# Side-chain substitutions in a minibinder against a Nocardia DUF3558 protein

The target is a DUF3558 domain-containing protein from Nocardia, possibly just one domain of the full protein. The site is a face of β-strands bordered by loops and short helices, with a mix of charged, polar and aromatic side chains.

Target sequence: MGFAIATAMALVGCESSSSEGDMFPSSPLPAAEPSLAASVPQGYDPCKDISAEVLASENLTLRGQADAEADGGVKWRGCRYGRSDGYVVSIRATNLTVEVVRGKQLPEAQEFTIAGRRAISTRQFDGPYIKEACTVDVSMQGGSLEFNLNNPASNRDTGSVDSCELARRLTEKVVPTMPATA

Starting binder, 91 residues: DDDDDDYYDIIMFVIEFFQKEARKAKGALSKYDDKHDEKYYKLFKEIVKKLRDKIENNKKLDDKTRSELINEFMDLSFDMFKKLIYFDKKQ

Computed backbone of the complex, before any changes:
């Protein structure tokens, strides 16, 4: 009953933009505008290229594909990993850059460097569950490698540890093994 | 089996609920970008909490299955949140 009002307001936001890309010869882009690459970075496949040693050190096993897309041409390609009674993490190449992520001014944003790459950690929400979720984006050519880690306090193995602590630990193991050209 | 049906029903309900709420939020964000961001995030947080509590209180699931379902639910809510914050509000 109370949610019927919200449904009536949903019809106003229909916006259909033409996706006309004017990409002709090798001319540089004429203005500073947010530009996403047309596809995710190709230089590292988080489904296949994470070493077995790194996965074992975190007791992670592959749980499935984690591909996603959003409006505006944003893309994620990668896989979800998890540990028994512990955290779950999606590790994905995305055409989002660290600069775009920083511009969203998400809670607890912290910038840092891993193996010479810019990185940023963020939370998704403020509030009582803020420590249970963390995103780390690490720069790549054409976007970033993104770690979305969830660690609800109910997890018996890792639930007492802040999700950004876990995400930082994992990124510090994965990122140094990436090819420099990624 | 009753356990299989309950687990599947909860997952499908969560997926369908978030897909429905994302369409509503996309429309609201397009209309009132500056003023609706706070209201949308508050609503989203309330929904995530309510659905997580529903899974956490499901006595038909064993502890391991309940914890795994909470993890999957929180991962889906992460993806939903990301789709909403990267939505282009200016158009």

The binder lays helix 3 across the strands, while helix 2 meets the target loop containing Phe125 and Tyr129. All structures and binding changes here are computational predictions, not experimental observations. Each step modifies the parent sequence, meaning the best binder so far.

## Step 1: Y41D + K82Q

This pair is expected to enhance affinity greatly, and it becomes the parent sequence. In helix 3, Lys82 forms a salt bridge with target Glu146 and hydrogen bonds to Thr135 and Asn148. Gln82 still rests on target Trp76 but hydrogen-bonds to Arg92, Gln124 and Glu146. An amide both donates and accepts hydrogen bonds, which may suit this mixed-charge patch. Position 41 in helix 2 has no steady contact either way, but the pose shifts, so the credit cannot be divided.

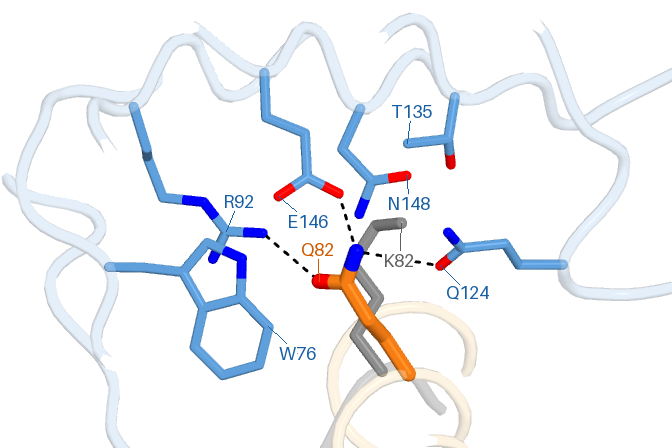
K82Q near target Trp76, Arg92, Gln124 and Glu146, with the old side chain gray, the new one orange and target residues blue. Here and below, any dashes link polar atoms that lie close in one sampled model; some don't hold up in repeat predictions, and the text doesn't count them.

## Step 2: D4G + F44I

The calculation disfavors this variant. Phe44 in helix 2 packs against target Phe125, and the smaller Ile44 loses that contact as the binder shifts. Lost aromatic packing is a plausible cause, although glycine could also loosen helix 1, where position 4 makes no lasting target contact.

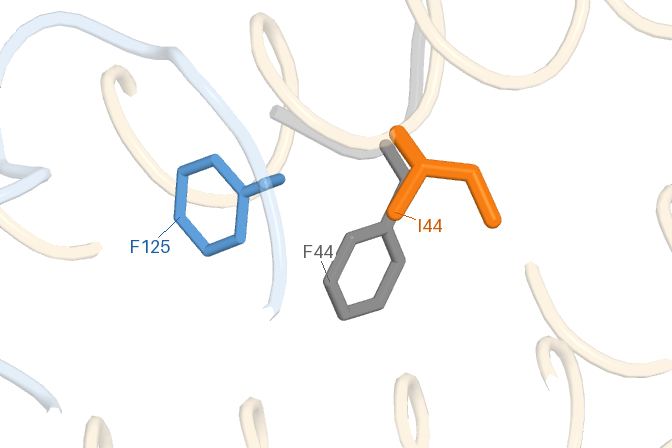
F44I beside target Phe125.

## Step 3: K45E + M74A

Predicted affinity is essentially unchanged, so the parent sequence stays. In helix 2, Glu45 keeps its packing on target Phe125 and trades lysine's salt bridge with Asp126 for a hydrogen bond to the Gly127 backbone. In helix 3, Met74 lies against target Tyr129 and Pro152, whereas Ala74 touches Asn150 in a shifted pose. A gain and a loss may be cancelling.

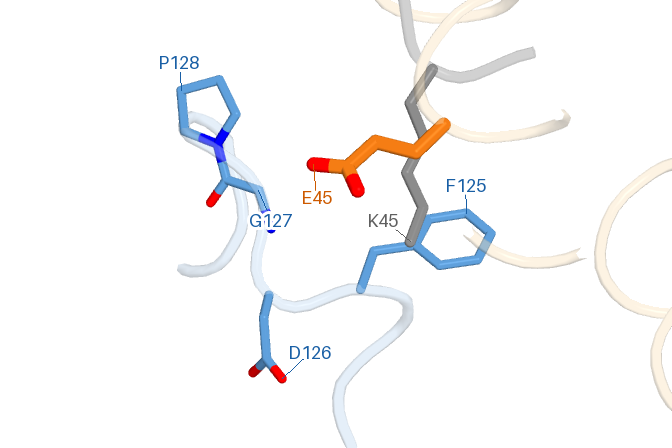
K45E beside target Phe125, Asp126, Gly127 and Pro128.

## Step 4: M74A + Q91N

The result is expected to be a much weaker binder. Ala74 again gives up target Tyr129 and Pro152 for Asn150, and binder Phe78 loses target Phe125. The terminal residue 91 has no stable contact in either form. Removing methionine's long nonpolar side chain therefore seems the likelier cause, which would imply that Glu45 compensates in step 3.

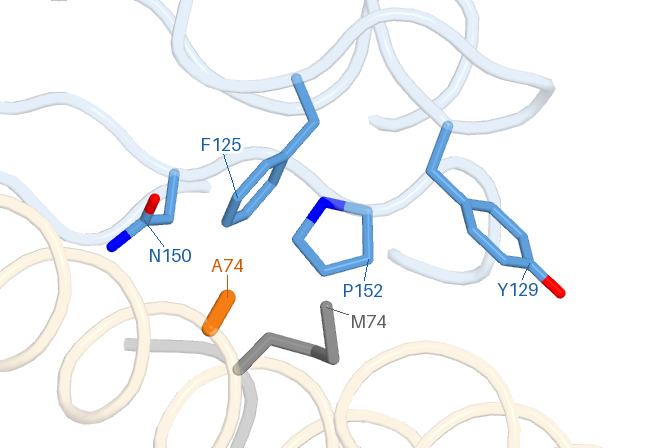
M74A among target Phe125, Tyr129, Asn150 and Pro152.

## Step 5: K26M + Y32R + F44Y

Together these are expected to reduce affinity. Met26 in helix 1 touches target Asp71 but cannot replace lysine's salt bridge with Glu15. Tyr44 keeps the ring contact with target Phe125 and adds a hydrogen bond to Gln124, while loop position 32 stays clear of the target. The pose moves and binder Lys45 loses its salt bridge to target Asp126, so lost charge pairs may outweigh the new bond.

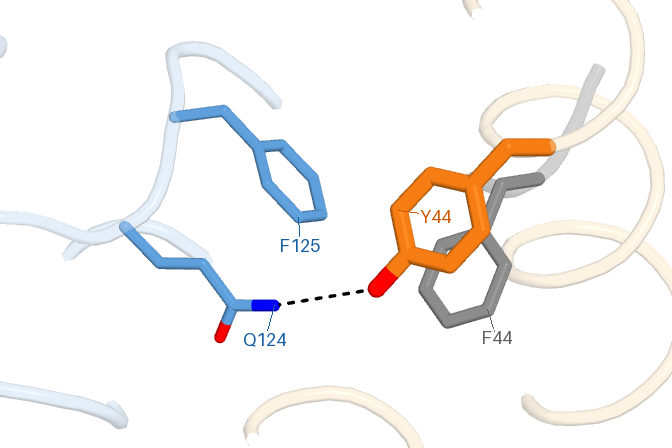
F44Y beside target Gln124 and Phe125.

## Step 6: K45E + V48I

The calculation strongly favors this helix 2 pair, and both substitutions are carried forward. Glu45 gives up the salt bridge to target Asp126 and lies along Phe125 and Pro128. Val48 touches target Phe125, while the larger Ile48 reaches Tyr129. The binder also shifts, bringing its Asp34 and Lys35 against target Lys104 and Gln105. A closer fit along these loops may explain the gain, but neither substitution is tested alone.

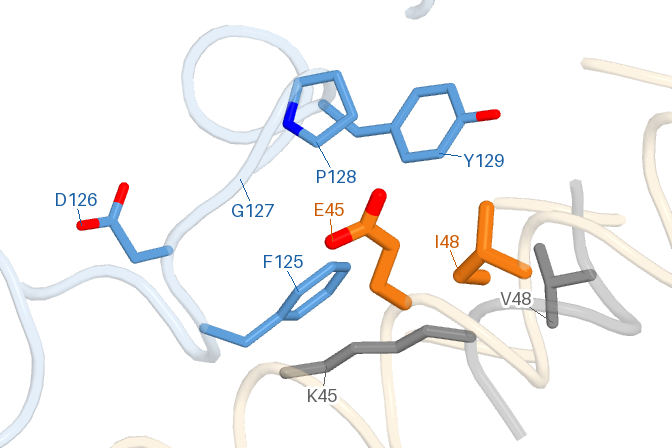
K45E + V48I along the target loop from Phe125 to Tyr129.

## Step 7: L43V + F44I + F78S

A large drop in affinity is predicted. Phe78 in helix 3 packs against target Gln124, Ala133, Cys134 and Asn148, and Ser78 replaces that packing with side-chain hydrogen bonds to Gln124, Asn148 and Asn150. Ile44 loses target Phe125, as in step 2. Position 43 in helix 2 has no steady target contact. With two aromatic rings removed together, the loss cannot be assigned to either.

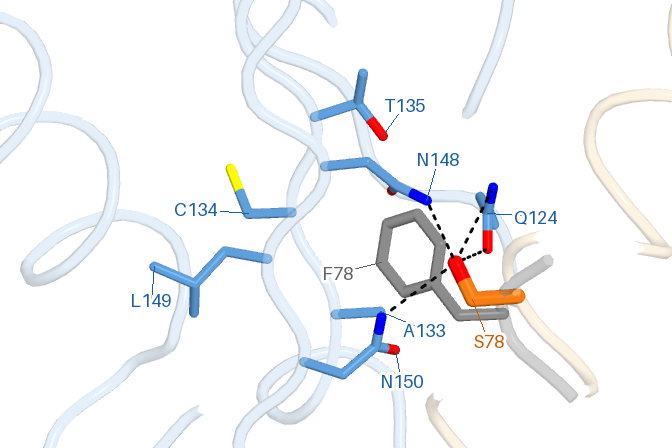
F78S among target Gln124, Ala133, Cys134, Asn148 and Asn150.

## Step 8: M74A + D79E

This helix 3 combination is strongly disfavored by the calculation. Ala74 leaves target Pro152 for Asn150, and Glu79 fails to keep the salt bridge that Asp79 makes with target Arg92. Glutamate has the same charge but an extra methylene, which may misplace the carboxylate in this shifted pose. The recently gained contacts of binder Asp34 and Lys35 also disappear.

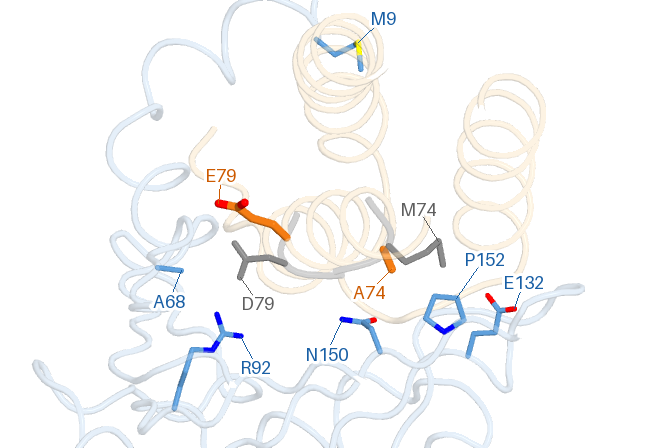
M74A + D79E with target Arg92, Asn150 and Pro152.

## Step 9: R23K + S67I

The calculation sees little difference, and neither substitution is kept. Lys23 in helix 1 gains a salt bridge with target Asp22 that arginine lacks. In helix 3, Ile67 exchanges serine's hydrogen bond to the target Ser154 backbone for packing on Ser154 and Arg156. These may be even trades at the edge of the interface.

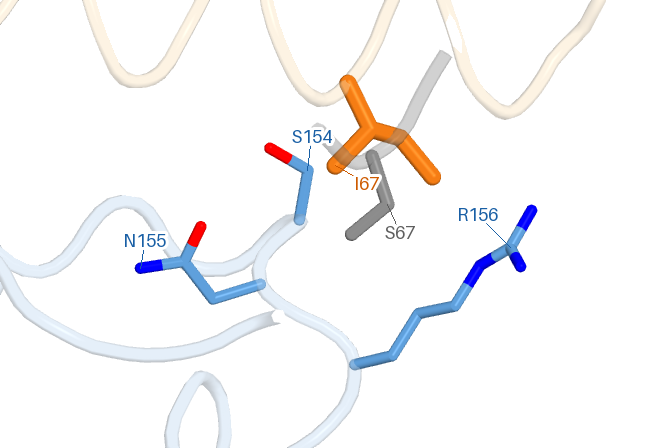
S67I beside target Ser154, Asn155 and Arg156.

## Step 10: K64D + F78S + F81I

This helix 3 triple is expected to be a stronger binder and becomes the parent sequence. Lys64 has no steady partner, but Asp64 forms a salt bridge with target Arg156, replacing a like charge with a complementary one. Ser78 again swaps ring packing for hydrogen bonds to target Gln124, Asn148 and Asn150. Ile81 preserves phenylalanine's contacts with target Gln124 and Phe125.

The serine makes the same bonds as in step 7, so the companion substitutions probably account for the different outcome. Here Phe44 is retained, and binder His36 also settles against target Phe125.

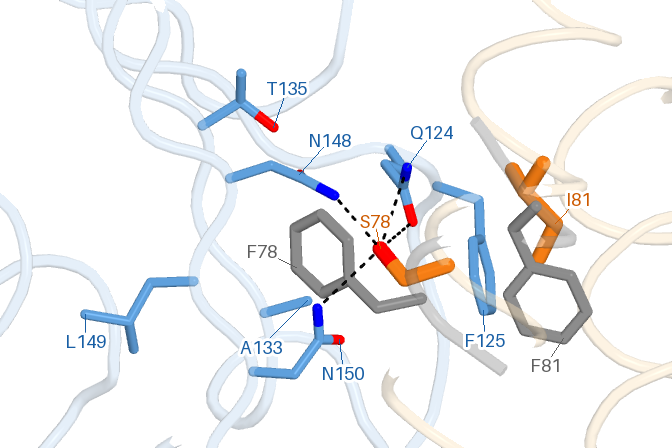
F78S + F81I near target Gln124, Phe125, Asn148 and Asn150.

## Step 11: I11K + D75E + K90V

These substitutions are expected to reduce affinity. Ile11 in helix 1 makes a hydrophobic contact with target Ile5, which charged Lys11 loses. Glu75 in helix 3 retains aspartate's salt bridge to target Arg80 and its packing on Val88. Tail position 90 only grazes the target in either form. The pose shifts, and binder His36 and Glu45 leave target Phe125, so lost packing may be responsible.

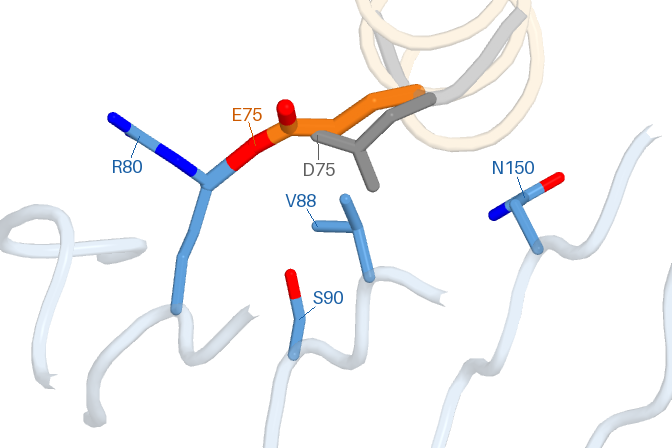
D75E near target Arg80, Val88, Ser90 and Asn150.

## Step 12: M74A + D75E

A weaker binder is predicted. Ala74 still touches target Pro152, though with less surface to offer than methionine, and Glu75 still pairs with target Arg80. Elsewhere, binder Arg52 loses its hydrogen bond to target Tyr129, and binder Tyr86 loses target Val74. The local contacts explain little of the decline.

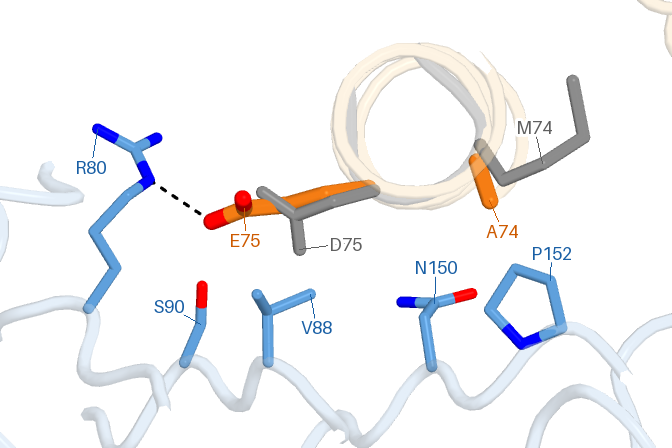
D75E + M74A with target Arg80, Val88 and Pro152.

## Step 13: K26E + Q82L

The calculation disfavors the pair. Lys26 now forms a salt bridge with target Asp71, so Glu26 turns an attraction into a close approach of like charges. Leu82 keeps the packing on target Trp76 but cannot make glutamine's hydrogen bonds to Gln124 and Glu146. Either change could account for the result.

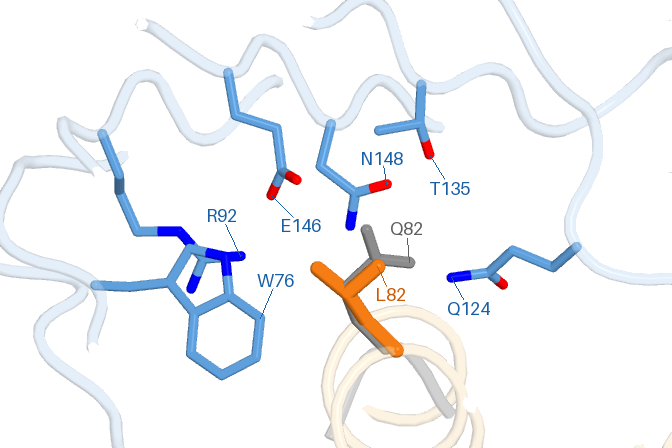
Q82L among target Trp76, Arg92, Gln124 and Glu146.

## Step 14: K90V + Q91N

Affinity is expected to stay about level, and the parent sequence is retained. In the binder's tail, Lys90 and Gln91 only brush target Ser27 and Ser26, and their replacements make no steady contact. The tail seems to matter little, which supports suspecting the other substitutions in steps 4 and 11.

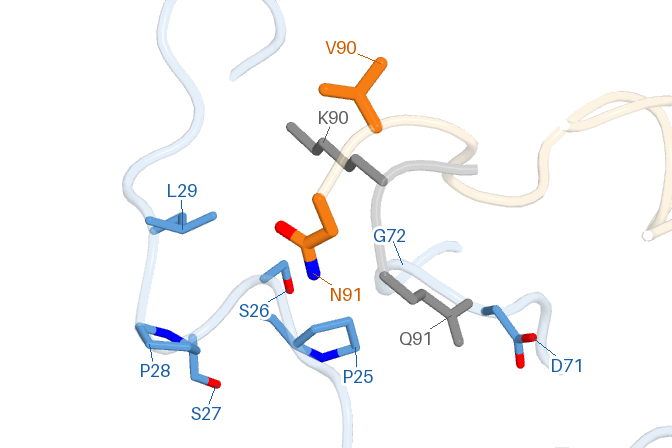
Q91N + K90V near target Ser26, Ser27 and Gly72.

## Step 15: E45V + M80V

This variant is expected to bind far more weakly. Val45 keeps target Phe125 but loses glutamate's contact with Pro128. In helix 3, Met80 packs on target Cys14, which Val80 does not reach. The binder shifts, and its loop at residues 34–36 loses contacts with target Lys104 and Gln105. Valine's short reach and low helix propensity may both contribute.

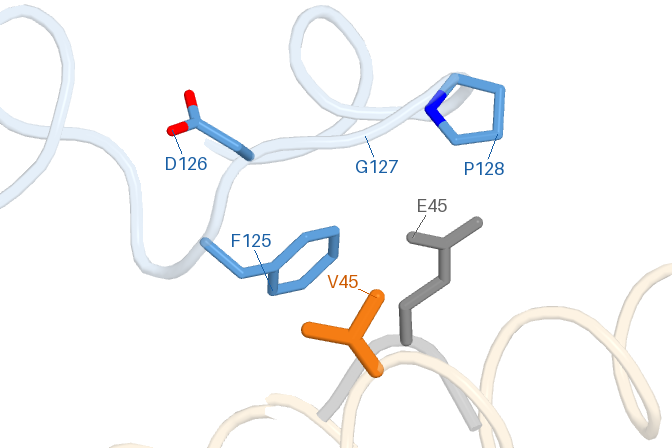
E45V beside target Phe125, Asp126, Gly127 and Pro128.

## Step 16: Y86N + D88S

The expected effect is reduced affinity. At the end of helix 3, Tyr86 spans target Val74, Trp76, Leu96 and Lys104, while the small, polar Asn86 keeps only Trp76 and Leu96. In the following loop, Ser88 preserves aspartate's backbone hydrogen bond with target Asp71 and its contact with Gly72. The pose shifts, and poorer filling of the hydrophobic patch is the likelier cause.

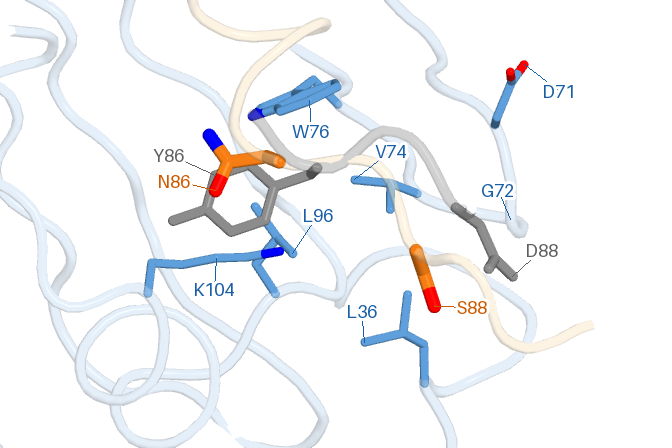
Y86N + D88S near target Asp71, Val74, Trp76, Leu96 and Lys104.

## Step 17: M74A + D75E + D79E

This set is disfavored by the calculation. Ala74 stays on target Pro152, and Glu75 and Glu79 retain the salt bridges to target Arg80 and Arg92, so glutamate can reach Arg92 in this background. Binder Gln82 switches from target Gln124 to Arg92, and binder His36 loses target Phe125. The cause is unclear, but keeping the charge pairs is apparently not enough.

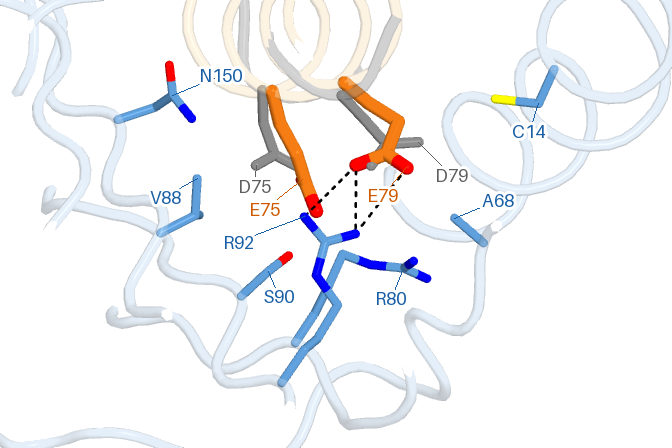
D75E + D79E near target Arg80, Val88 and Arg92.

## The final design

The best design comes from step 10 and carries Y41D + K45E + V48I + K64D + F78S + F81I + K82Q. It is expected to be a much stronger binder than the start, and its interface is predicted with confidence.

Final sequence: DDDDDDYYDIIMFVIEFFQKEARKAKGALSKYDDKHDEKYDKLFEEIIKKLRDKIENNKKLDDDTRSELINEFMDLSSDMIQKLIYFDKKQ

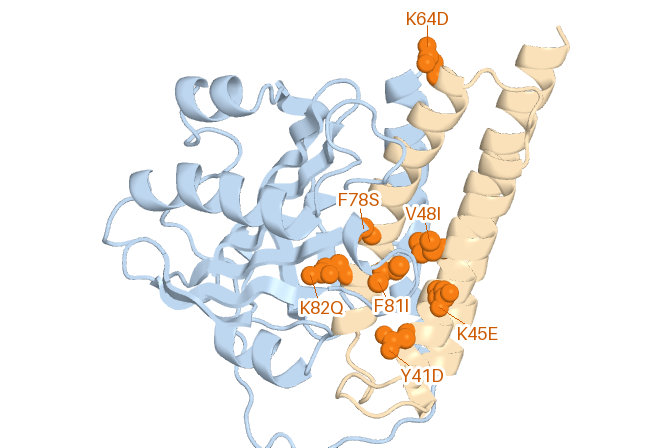
The final complex, with the target pale blue, the binder pale orange and side chains that differ from the start as orange spheres.

## What this target wants from a binder

Since substitutions come in groups, preferences at single positions are inferences. Along helix 3, the predictions favor acidic residues facing the target's arginines: Asp64 to Arg156, Asp75 to Arg80 and Asp79 to Arg92. They also favor hydrogen bonding from binder Gln82 to target Gln124 and Glu146. Binder Ser78 can engage the neighboring amides, though its benefit depends on context.

Around this polar center, the predictions favor substantial packing. Binder Phe44, Glu45, Ile48 and Ile81 cover the target's Phe125 loop. Binder Met74 meets target Pro152, binder Met80 meets target Cys14, and binder Tyr86 fills the patch around target Trp76. In helix 1, keep Ile11 against target Ile5 and a positive Lys26 near target Asp71.

The calculation generally disfavors variants that shrink binder positions 44, 45, 74, 80 or 86, lengthen the aspartates at 75 and 79, remove the charge at 26, or make 82 nonpolar. Tail positions 90 and 91 appear free to vary.